# Mutating a minibinder against L-fuculose-phosphate aldolase

The starting design is a 64-residue minibinder that lays its second strand alongside a strand of its target, L-fuculose-phosphate aldolase. Every structure and effect described here is computed, not measured.

Target sequence: MDEMTKRLIEAGRTIVEKGLTWGTSGNLSVRRQDRVWITASGTRIGALTEEDILVCDPEGRVVAGKKKPSKETGMHLAVYRERPDAEGIVHCSPFYTTLCACSGIALKTNLFIEAMYYDRKVARIPYFHAGSPELAQGAARAAREAGVIFMSNHGILTLDTCLEEAVMAVEITEQMCKMNVLASMGGFGLTETDSGMVEEFLTGGYYKKVKR

Starting binder: MKFRKVTPEEQARLDKIGVIIFFNGDGTFSVQLPEDAEDKDPELAKDLLARPDENGRIQLYIEV

Computed backbone of the complex, before any changes:
């Protein structure tokens, strides 16, 4: 089993173990050079096997594997074209994140250290049908500027320089969304770190180096 | 600074024409319009395009 396949199986297991999706919702990919490893259509990403991973070229032609790739393969490829620095993409449907993607909630993101970093730029795209060219185009346009993309009435897409960071972005975004929803329901306000302090945090070496 | 919640009706109108919203982390929002936004909702597209930045994005402050 190659290293990319092992990483995808582990990421899928982590996502489901942490309750970050349901049913057969979700698909994952890793890019290395001119190849994309992607999950097969109709899989439970928490129970991936080696046979559930396909390898595609940049045009979406399957170069390894016998199953059909995710019907959202076009979305992953379009995002990679727009973000040459990205080497991992996660799409899934965390409950609170998806709840926020079904609403007009103005998210407060600067709630805690990890969200200040992972949710520093968040996009929301309208509903487009799964597997459609419109979804792929919308996700790609959002990916130009954001590594965290809320997909209305669908879920989330994250991208990063490695798959494990894209998974972390889902975890942190779900926690941020949960805090927003519960505070709203409970009638108490959330305070955010001052924007000047957030800028100092992001540029001053107090956490991870901001990538692109 | 005050934030205004986007109503379901406002969100539906933005979604209908395909507007992408960016949350900038400083309490502002930016929007990106698709090329056919004026065809779909000329009044909304005109209002959103009134103050584009150098990247074609419109900075909005939401007041609550």
């Amino acid at each position: 089993m190659d290293e990319m396949t092992k990483r995808l199986i582990e990421a899928g297991r982590t996502i489901v173990e942490k309750g970050l999706t349901w049913g057969t919702s979700g698909n994952l990919s890793v890019r290395r050079q001119d190849r994309v490893w992607i999950t097969a259509s109709g899989t439970r990403i928490g129970a991936l096997t080696e046979e559930d991973i396909l390898v595609c070229d940049p045009e979406g032609r399957v170069v390894a594997g016998k199953k059909k790739p995710s019907k959202e393969t076009g979305m992953h490829l379009a995002v990679y074209r727009e973000r040459p620095d990205a080497e991992g993409i996660v799409h899934c449907s965390p409950f609170y994140t998806t709840l926020c993607a079904c609403s007009g909630i103005a998210l407060k993101t600067n709630l805690f250290i990890e969200a200040m970093y992972y949710d520093r730029k968040v996009a929301r795209i309208p509903y487009f049908h799964a597997g459609s060219p419109e979804l792929a185009q919308g996700a790609a346009r959002a990916a130009r500027e954001a590594g965290v993309i809320f997909m209305s009435n669908h879920g989330i897409l994250t991208l990063d320089t490695c798959l494990e960071e894209a998974v972390m972005a889902v975890e942190i975004t779900e926690q941020m969304c949960k805090m927003n929803v519960l505070a709203s329901m409970g009638g108490f306000g959330l305070t955010e770190t001052d924007s000047g302090m957030v800028e100092e945090f992001l540029t001053g070496g107090y956490y991870k180096k901001v990538k692109r | 600074m005050k934030f205004r919640k986007v109503t379901p009706e406002e969100q539906a109108r933005l979604d209908k024409i395909g507007v992408i919203i960016f949350f900038n982390g400083d309490g502002t929002f930016s929007v990106q319009l698709p090329e056919d936004a004026e065809d779909k909702d000329p009044e909304l597209a005109k209002d959103l395009l009134a103050r584009p930045d150098e990247n074609g994005r419109i900075q909005l402050y939401i007041e609550v």

Binder I21 and F23 form backbone hydrogen bonds with target R124 and V122. Binder I20 and F22 rest between that target strand and the helix carrying A142, while binder D15 and R57 form salt bridges with target R124 and E145.

Residues numbered above 100 belong to the target, and all mutations are in the binder. Each candidate is compared with the template, the best design so far, and its mutations carry forward only if it improves the prediction.

## 1. F22->L

Q: F22 rests against target A123, A142, E145 and A146. If we introduce F22->L, should we expect the binder to improve?

A: No, expect no meaningful change. Leucine keeps A123 and E145, suggesting that a smaller hydrophobic side chain fills enough of this site.

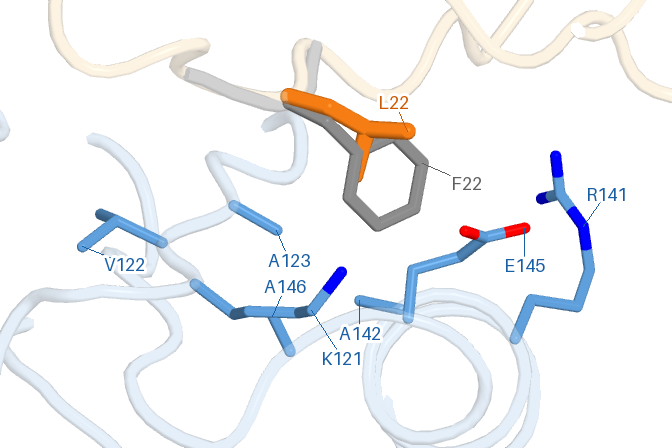
F22->L near target A123, A142, E145 and A146, with the old side chain gray, the new one orange and target residues blue. Throughout, dashed lines are the polar contacts of just the one model drawn; a bond that most other predictions lack is treated as absent in the text.

## 2. R4->I and K5->F

Q: R4 has no lasting target contact, and K5 grazes G104 and S184. If R4->I and K5->F are made, does binding suffer?

A: No, it is predicted to hold steady. I4 stays uninvolved, and F5 settles against target A106 without evident benefit to the pair.

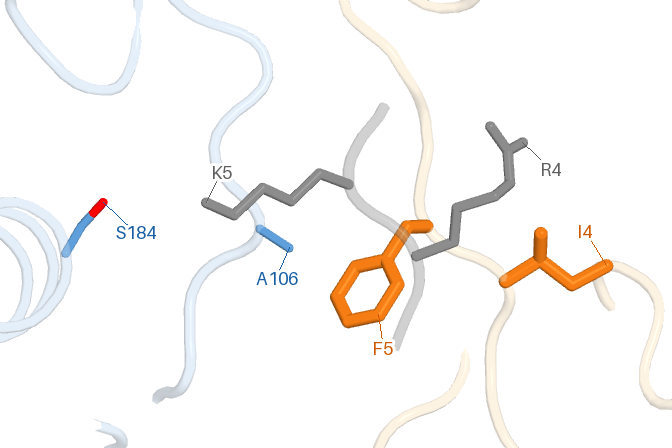
R4->I and K5->F, with target A106 and S184.

## 3. R4->L and V19->Y

Q: R4 is outside the interface, and V19 brushes target R124 and P126. True or false: R4->L with V19->Y weakens predicted binding.

A: True, predicted binding weakens. The binder cannot be placed reliably, so contacts offer no explanation. Since position 4 accepts isoleucine in candidate 2, the bulky tyrosine is the likelier cause, though neither mutation is isolated.

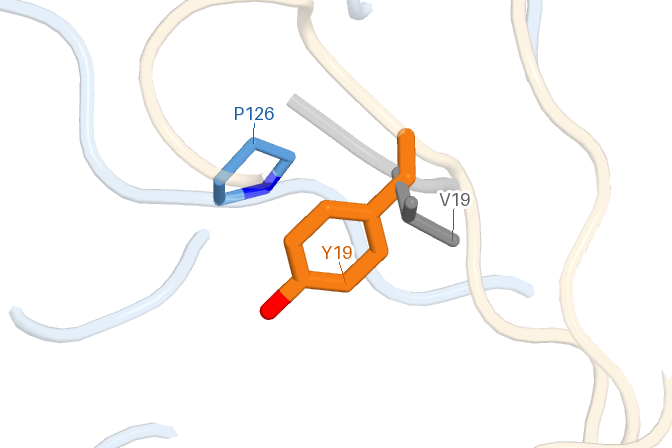
V19->Y beside target P126.

## 4. I20->E and I21->V

Q: I20 nestles against target I125, R141 and A142, while I21 pairs with the R124 backbone. Do I20->E and I21->V bring stronger binding than the template's?

A: No, modelled binding weakens, and no dependable arrangement emerges. Burying glutamate's charge against nonpolar I125 and A142 is plausibly costly, even with R141 nearby, but valine may contribute too.

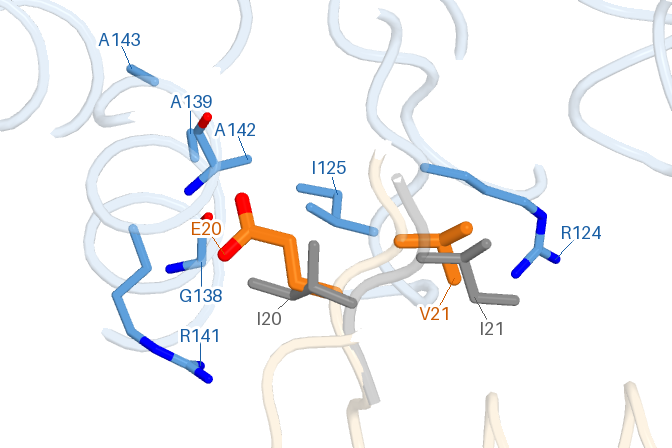
I20->E and I21->V laid onto the template's pose, near target R124, I125, R141 and A142.

## 5. F22->G

Q: The F22 ring spans target A123, A142, E145 and A146. Suppose we swap in F22->G. Is that an upgrade?

A: No, it is a predicted downgrade, with the binder's position uncertain. Unlike leucine, glycine leaves nothing to cover the alanines, and its flexibility probably loosens the strand.

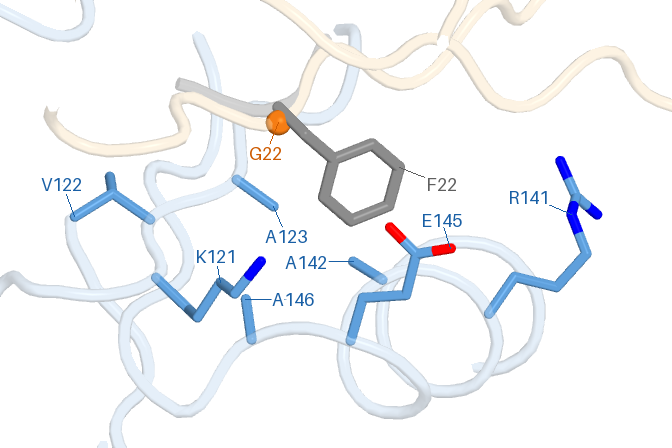
F22->G facing target A123, A142, E145 and A146.

## 6. R4->F and Q32->L

Q: R4 lacks a regular target partner, while Q32 hydrogen-bonds to R141. Do R4->F and Q32->L cost us any binding?

A: No cost is expected. F4 skims target A106, and L32 leans on R141. Binder F3 gains contact with K108, while I20 loses R141. The glutamine's hydrogen bond appears replaceable.

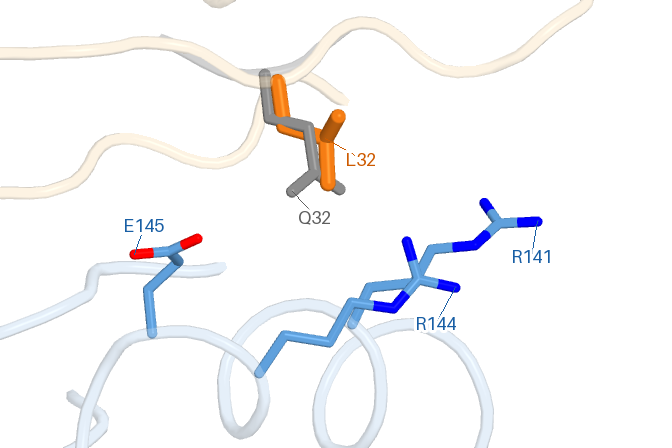
Q32->L near target R141, R144 and E145.

## 7. G25->S

Q: The backbone of G25, in a binder loop, hydrogen-bonds to target N110. If we introduce G25->S, should we expect improvement?

A: Yes, improvement is expected, and this becomes the template. S25 keeps the N110 bond, lies against target R120 and pairs with its backbone. Binder Q32 also gains a bond to the R141 backbone. Being less flexible than glycine, serine may hold the loop in a shape that extends the strand pairing.

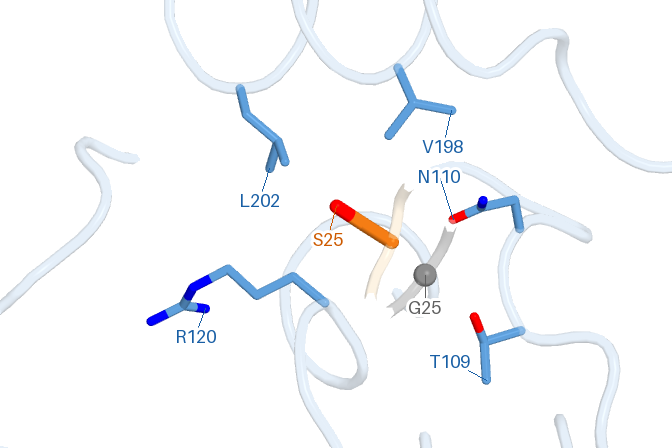
G25->S near target T109, N110 and R120.

## 8. F22->Y

Q: F22 now contacts target K121, A123, A142, E145 and A146. If F22->Y is made, does binding suffer?

A: Yes, predicted binding suffers greatly, and no trustworthy complex emerges. Tyrosine adds only a hydroxyl, which may find neither room nor a hydrogen-bond partner among the alanines.

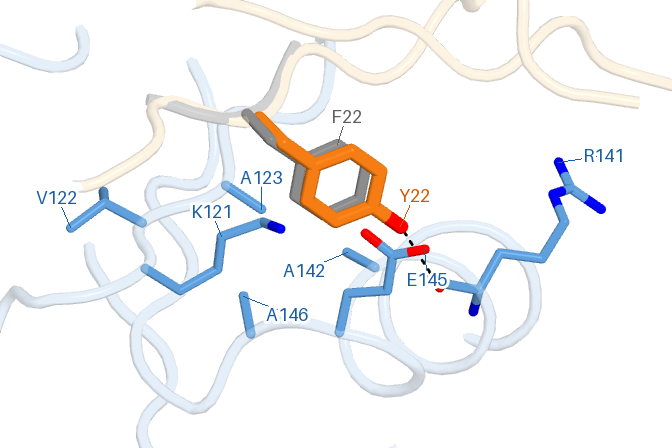
F22->Y among target K121, A123, A142, E145 and A146.

## 9. F23->N

Q: F23 rests on target V122 and pairs with its backbone. True or false: F23->N makes a weaker binder.

A: False, the binder is predicted to be stronger and becomes the template. N23 gives up the packing on V122 but keeps the backbone pairing, and its side chain hydrogen-bonds to the backbone of target L107. A small amide probably suits this spot because it satisfies a polar group that a phenyl ring cannot.

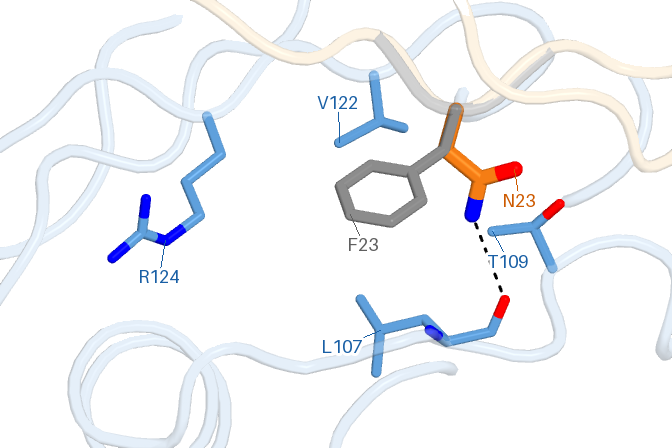
F23->N near target L107, T109 and V122.

## 10. S30->T

Q: S30, in the third strand, lightly touches target K121. Does S30->T bring stronger binding than the template's?

A: No, computed binding roughly matches it. T30 has no persistent target contact, and binder Q32 loses a backbone hydrogen bond to R141. Position 30 seems peripheral.

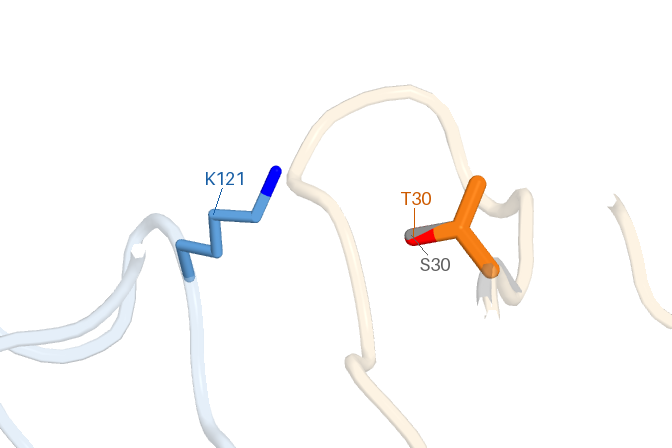
S30->T beside target K121.

## 11. Q11->R and Q32->E

Q: Q11, in the first helix, grazes target R124, while Q32 touches and hydrogen-bonds to R141. Suppose we swap in Q11->R and Q32->E. Is that an upgrade?

A: No, it is a predicted downgrade. E32 forms a salt bridge with R141 and binder N24 meets K121, but R11 brings positive charge close to R124. That repulsion, the loss of glutamine's hydrogen bonds, or both may outweigh the gains.

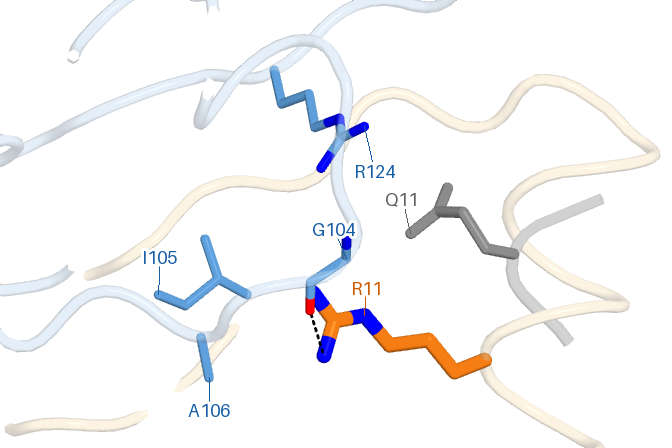
Q11->R with target G104, I105, A106 and R124.

## 12. D15->N

Q: In this template, helix residue D15 sits against target P126. Does D15->N cost us anything?

A: Yes, some predicted binding is lost. N15 only brushes P126, and binder Q32 loses a backbone hydrogen bond to R141. Asparagine may sacrifice attraction to nearby target R124 without offering better packing in return.

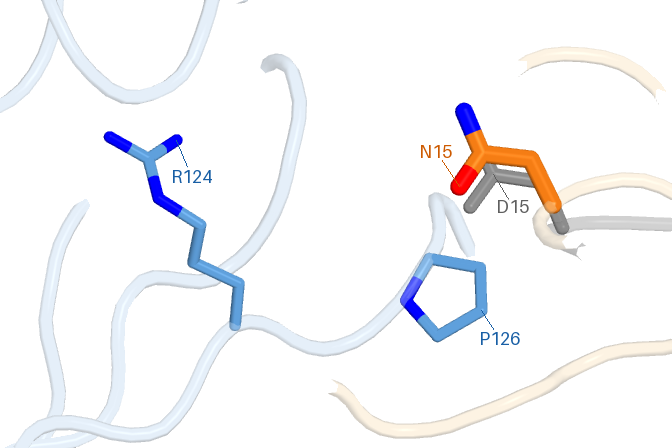
D15->N near target R124 and P126.

## 13. K5->R

Q: K5, in the first strand, now leans on target A106. If we introduce K5->R, should we expect improvement?

A: No, expect little change. Arginine keeps the A106 contact, and the two long, positive side chains appear interchangeable here.

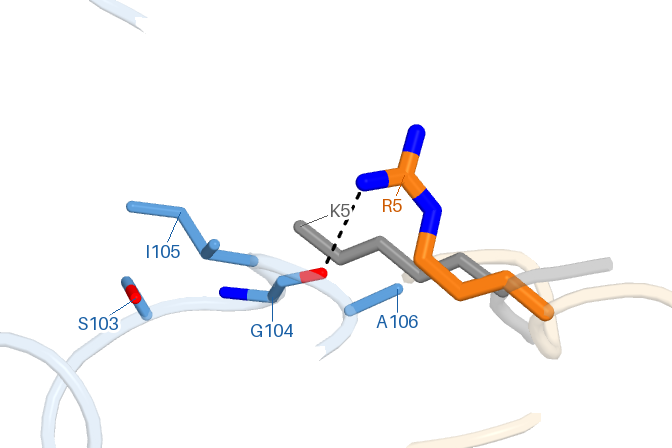
K5->R alongside target S103, G104, I105 and A106.

## 14. D26->Q and F29->L

Q: Loop residue D26 skims target S195, and third-strand F29 has no stable target contact. If D26->Q and F29->L are made, does binding suffer?

A: Yes, modelled binding suffers. Both positions contact the target as little as before, though binder Q32 loses a backbone hydrogen bond to R141. Candidate 10 tolerates that same loss, so the contacts leave this decline unexplained.

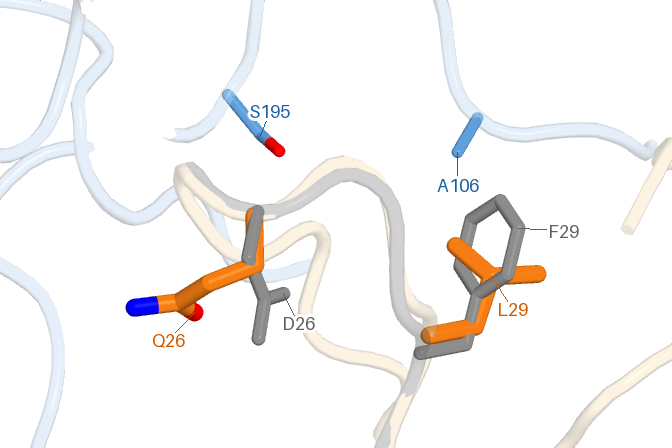
D26->Q and F29->L, with target A106 and S195.

## 15. Q11->R and F22->W

Q: Q11 brushes target R124, and F22 fits against K121, A123, A142, E145 and A146. True or false: Q11->R with F22->W makes a weaker binder.

A: True, it is predicted to be far weaker, with no reliable placement. Tryptophan may overfill the site that rejects tyrosine, although R11 could also repel R124.

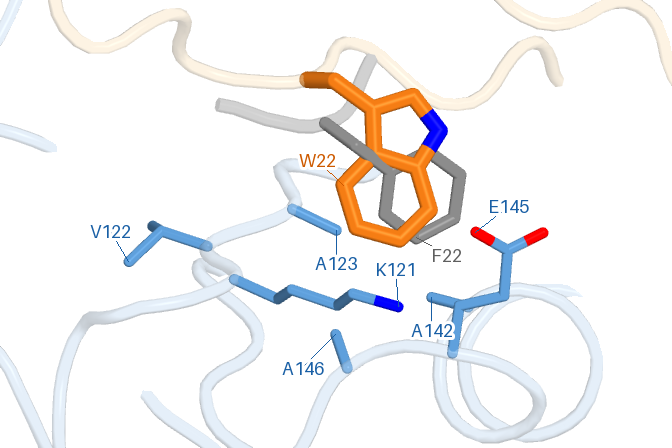
F22->W among target K121, A123, A142, E145 and A146.

## 16. Q11->M and D15->M

Q: Q11 grazes target R124, and D15 rests on P126. Do Q11->M and D15->M bring stronger binding than the template's?

A: Yes, predicted binding is far stronger, and both mutations join the template. M15 lies against P126, while M11 has no lasting target contact. Elsewhere, binder N23 meets T109, F29 meets A106, and E35 forms a salt bridge with R144. Binder K5 loses A106, F22 loses A142, and Q32 loses a backbone bond to R141.

Methionine suits both a helix and proline's nonpolar ring, and the scattered changes suggest that the interface resettles. Neither mutation can be credited alone.

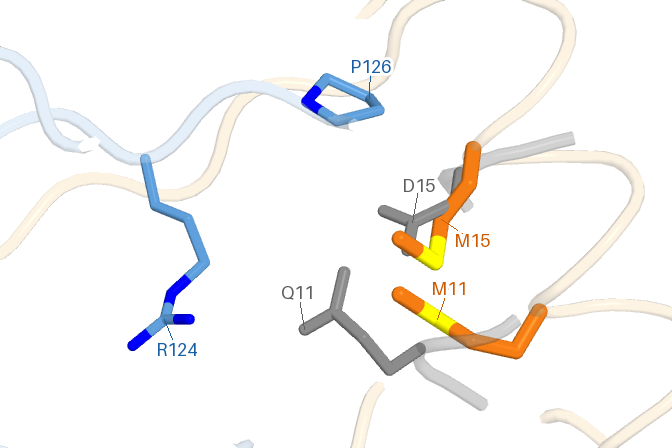
Q11->M and D15->M, with target R124 and P126.

## 17. Q32->M

Q: Q32 now only skims target R141 and E145. Suppose we swap in Q32->M. Is that an upgrade?

A: No, the prediction is more of a wash. M32 rests on E145, and binder E35 gains a salt bridge with R141, while binder G18 loses its backbone bond to that arginine. These changes may cancel.

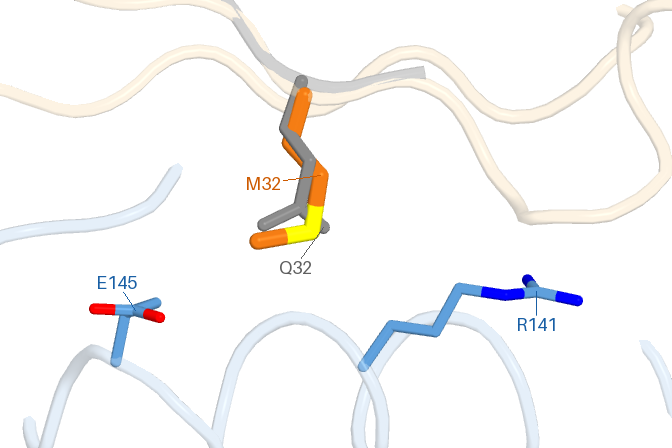
Q32->M near target R141 and E145.

## 18. F29->V

Q: F29 now sits against target A106. Does F29->V cost us any binding?

A: Yes, a large loss is predicted. V29 no longer holds A106, and the binder shifts. Binder F22 regains A142, but G18 loses its bond to R141, and N23 loses both L107 and T109. The large ring probably braces the binding geometry, which would also fit the decline in candidate 14, where it becomes leucine.

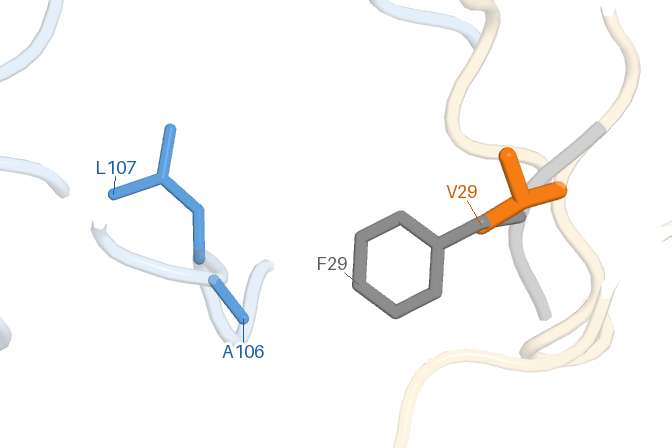
F29->V near target A106 and L107.

## The final design

Candidate 16 is best overall, carrying Q11->M, D15->M, F23->N and G25->S. It is predicted to bind far better than the start, with a confidently modelled interface.

Final binder: MKFRKVTPEEMARLMKIGVIIFNNSDGTFSVQLPEDAEDKDPELAKDLLARPDENGRIQLYIEV

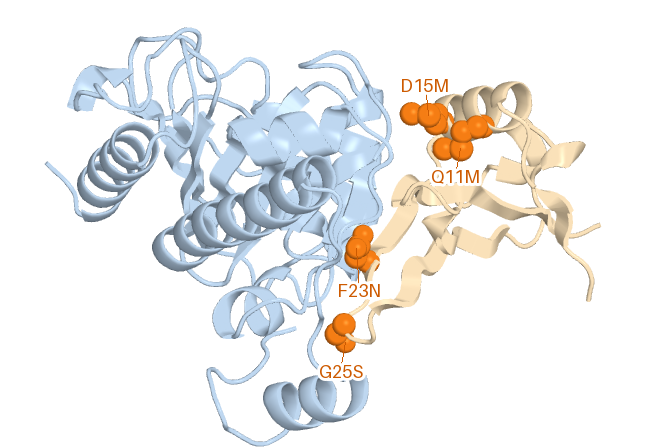
The final complex, with the target pale blue, the binder pale orange and side chains that differ from the start as orange spheres.

## What this target wants

The predictions favor backbone pairing as the foundation. Binder I21, N23 and S25 pair with target R124, V122 and R120, while binder G56 and I58 pair with the target loop at A106 and G104.

Around that frame, they favor hydrophobic side chains that fit: isoleucine at binder position 20, phenylalanine or leucine at 22, and phenylalanine at 29. Small polar residues do well at the strand's end, with asparagine at 23 reaching the target backbone and serine at 25. Methionines at 11 and 15 are favored as a pair, with M15 covering target P126. Positions 4, 5, 30 and 32 tolerate some variation without evident gain.

The predictions argue against glycine or tyrosine at 22, valine at 29 and asparagine at 15. Tryptophan at 22, glutamate at 20, tyrosine at 19 and arginine at 11 also look best avoided, though each appears only alongside another mutation.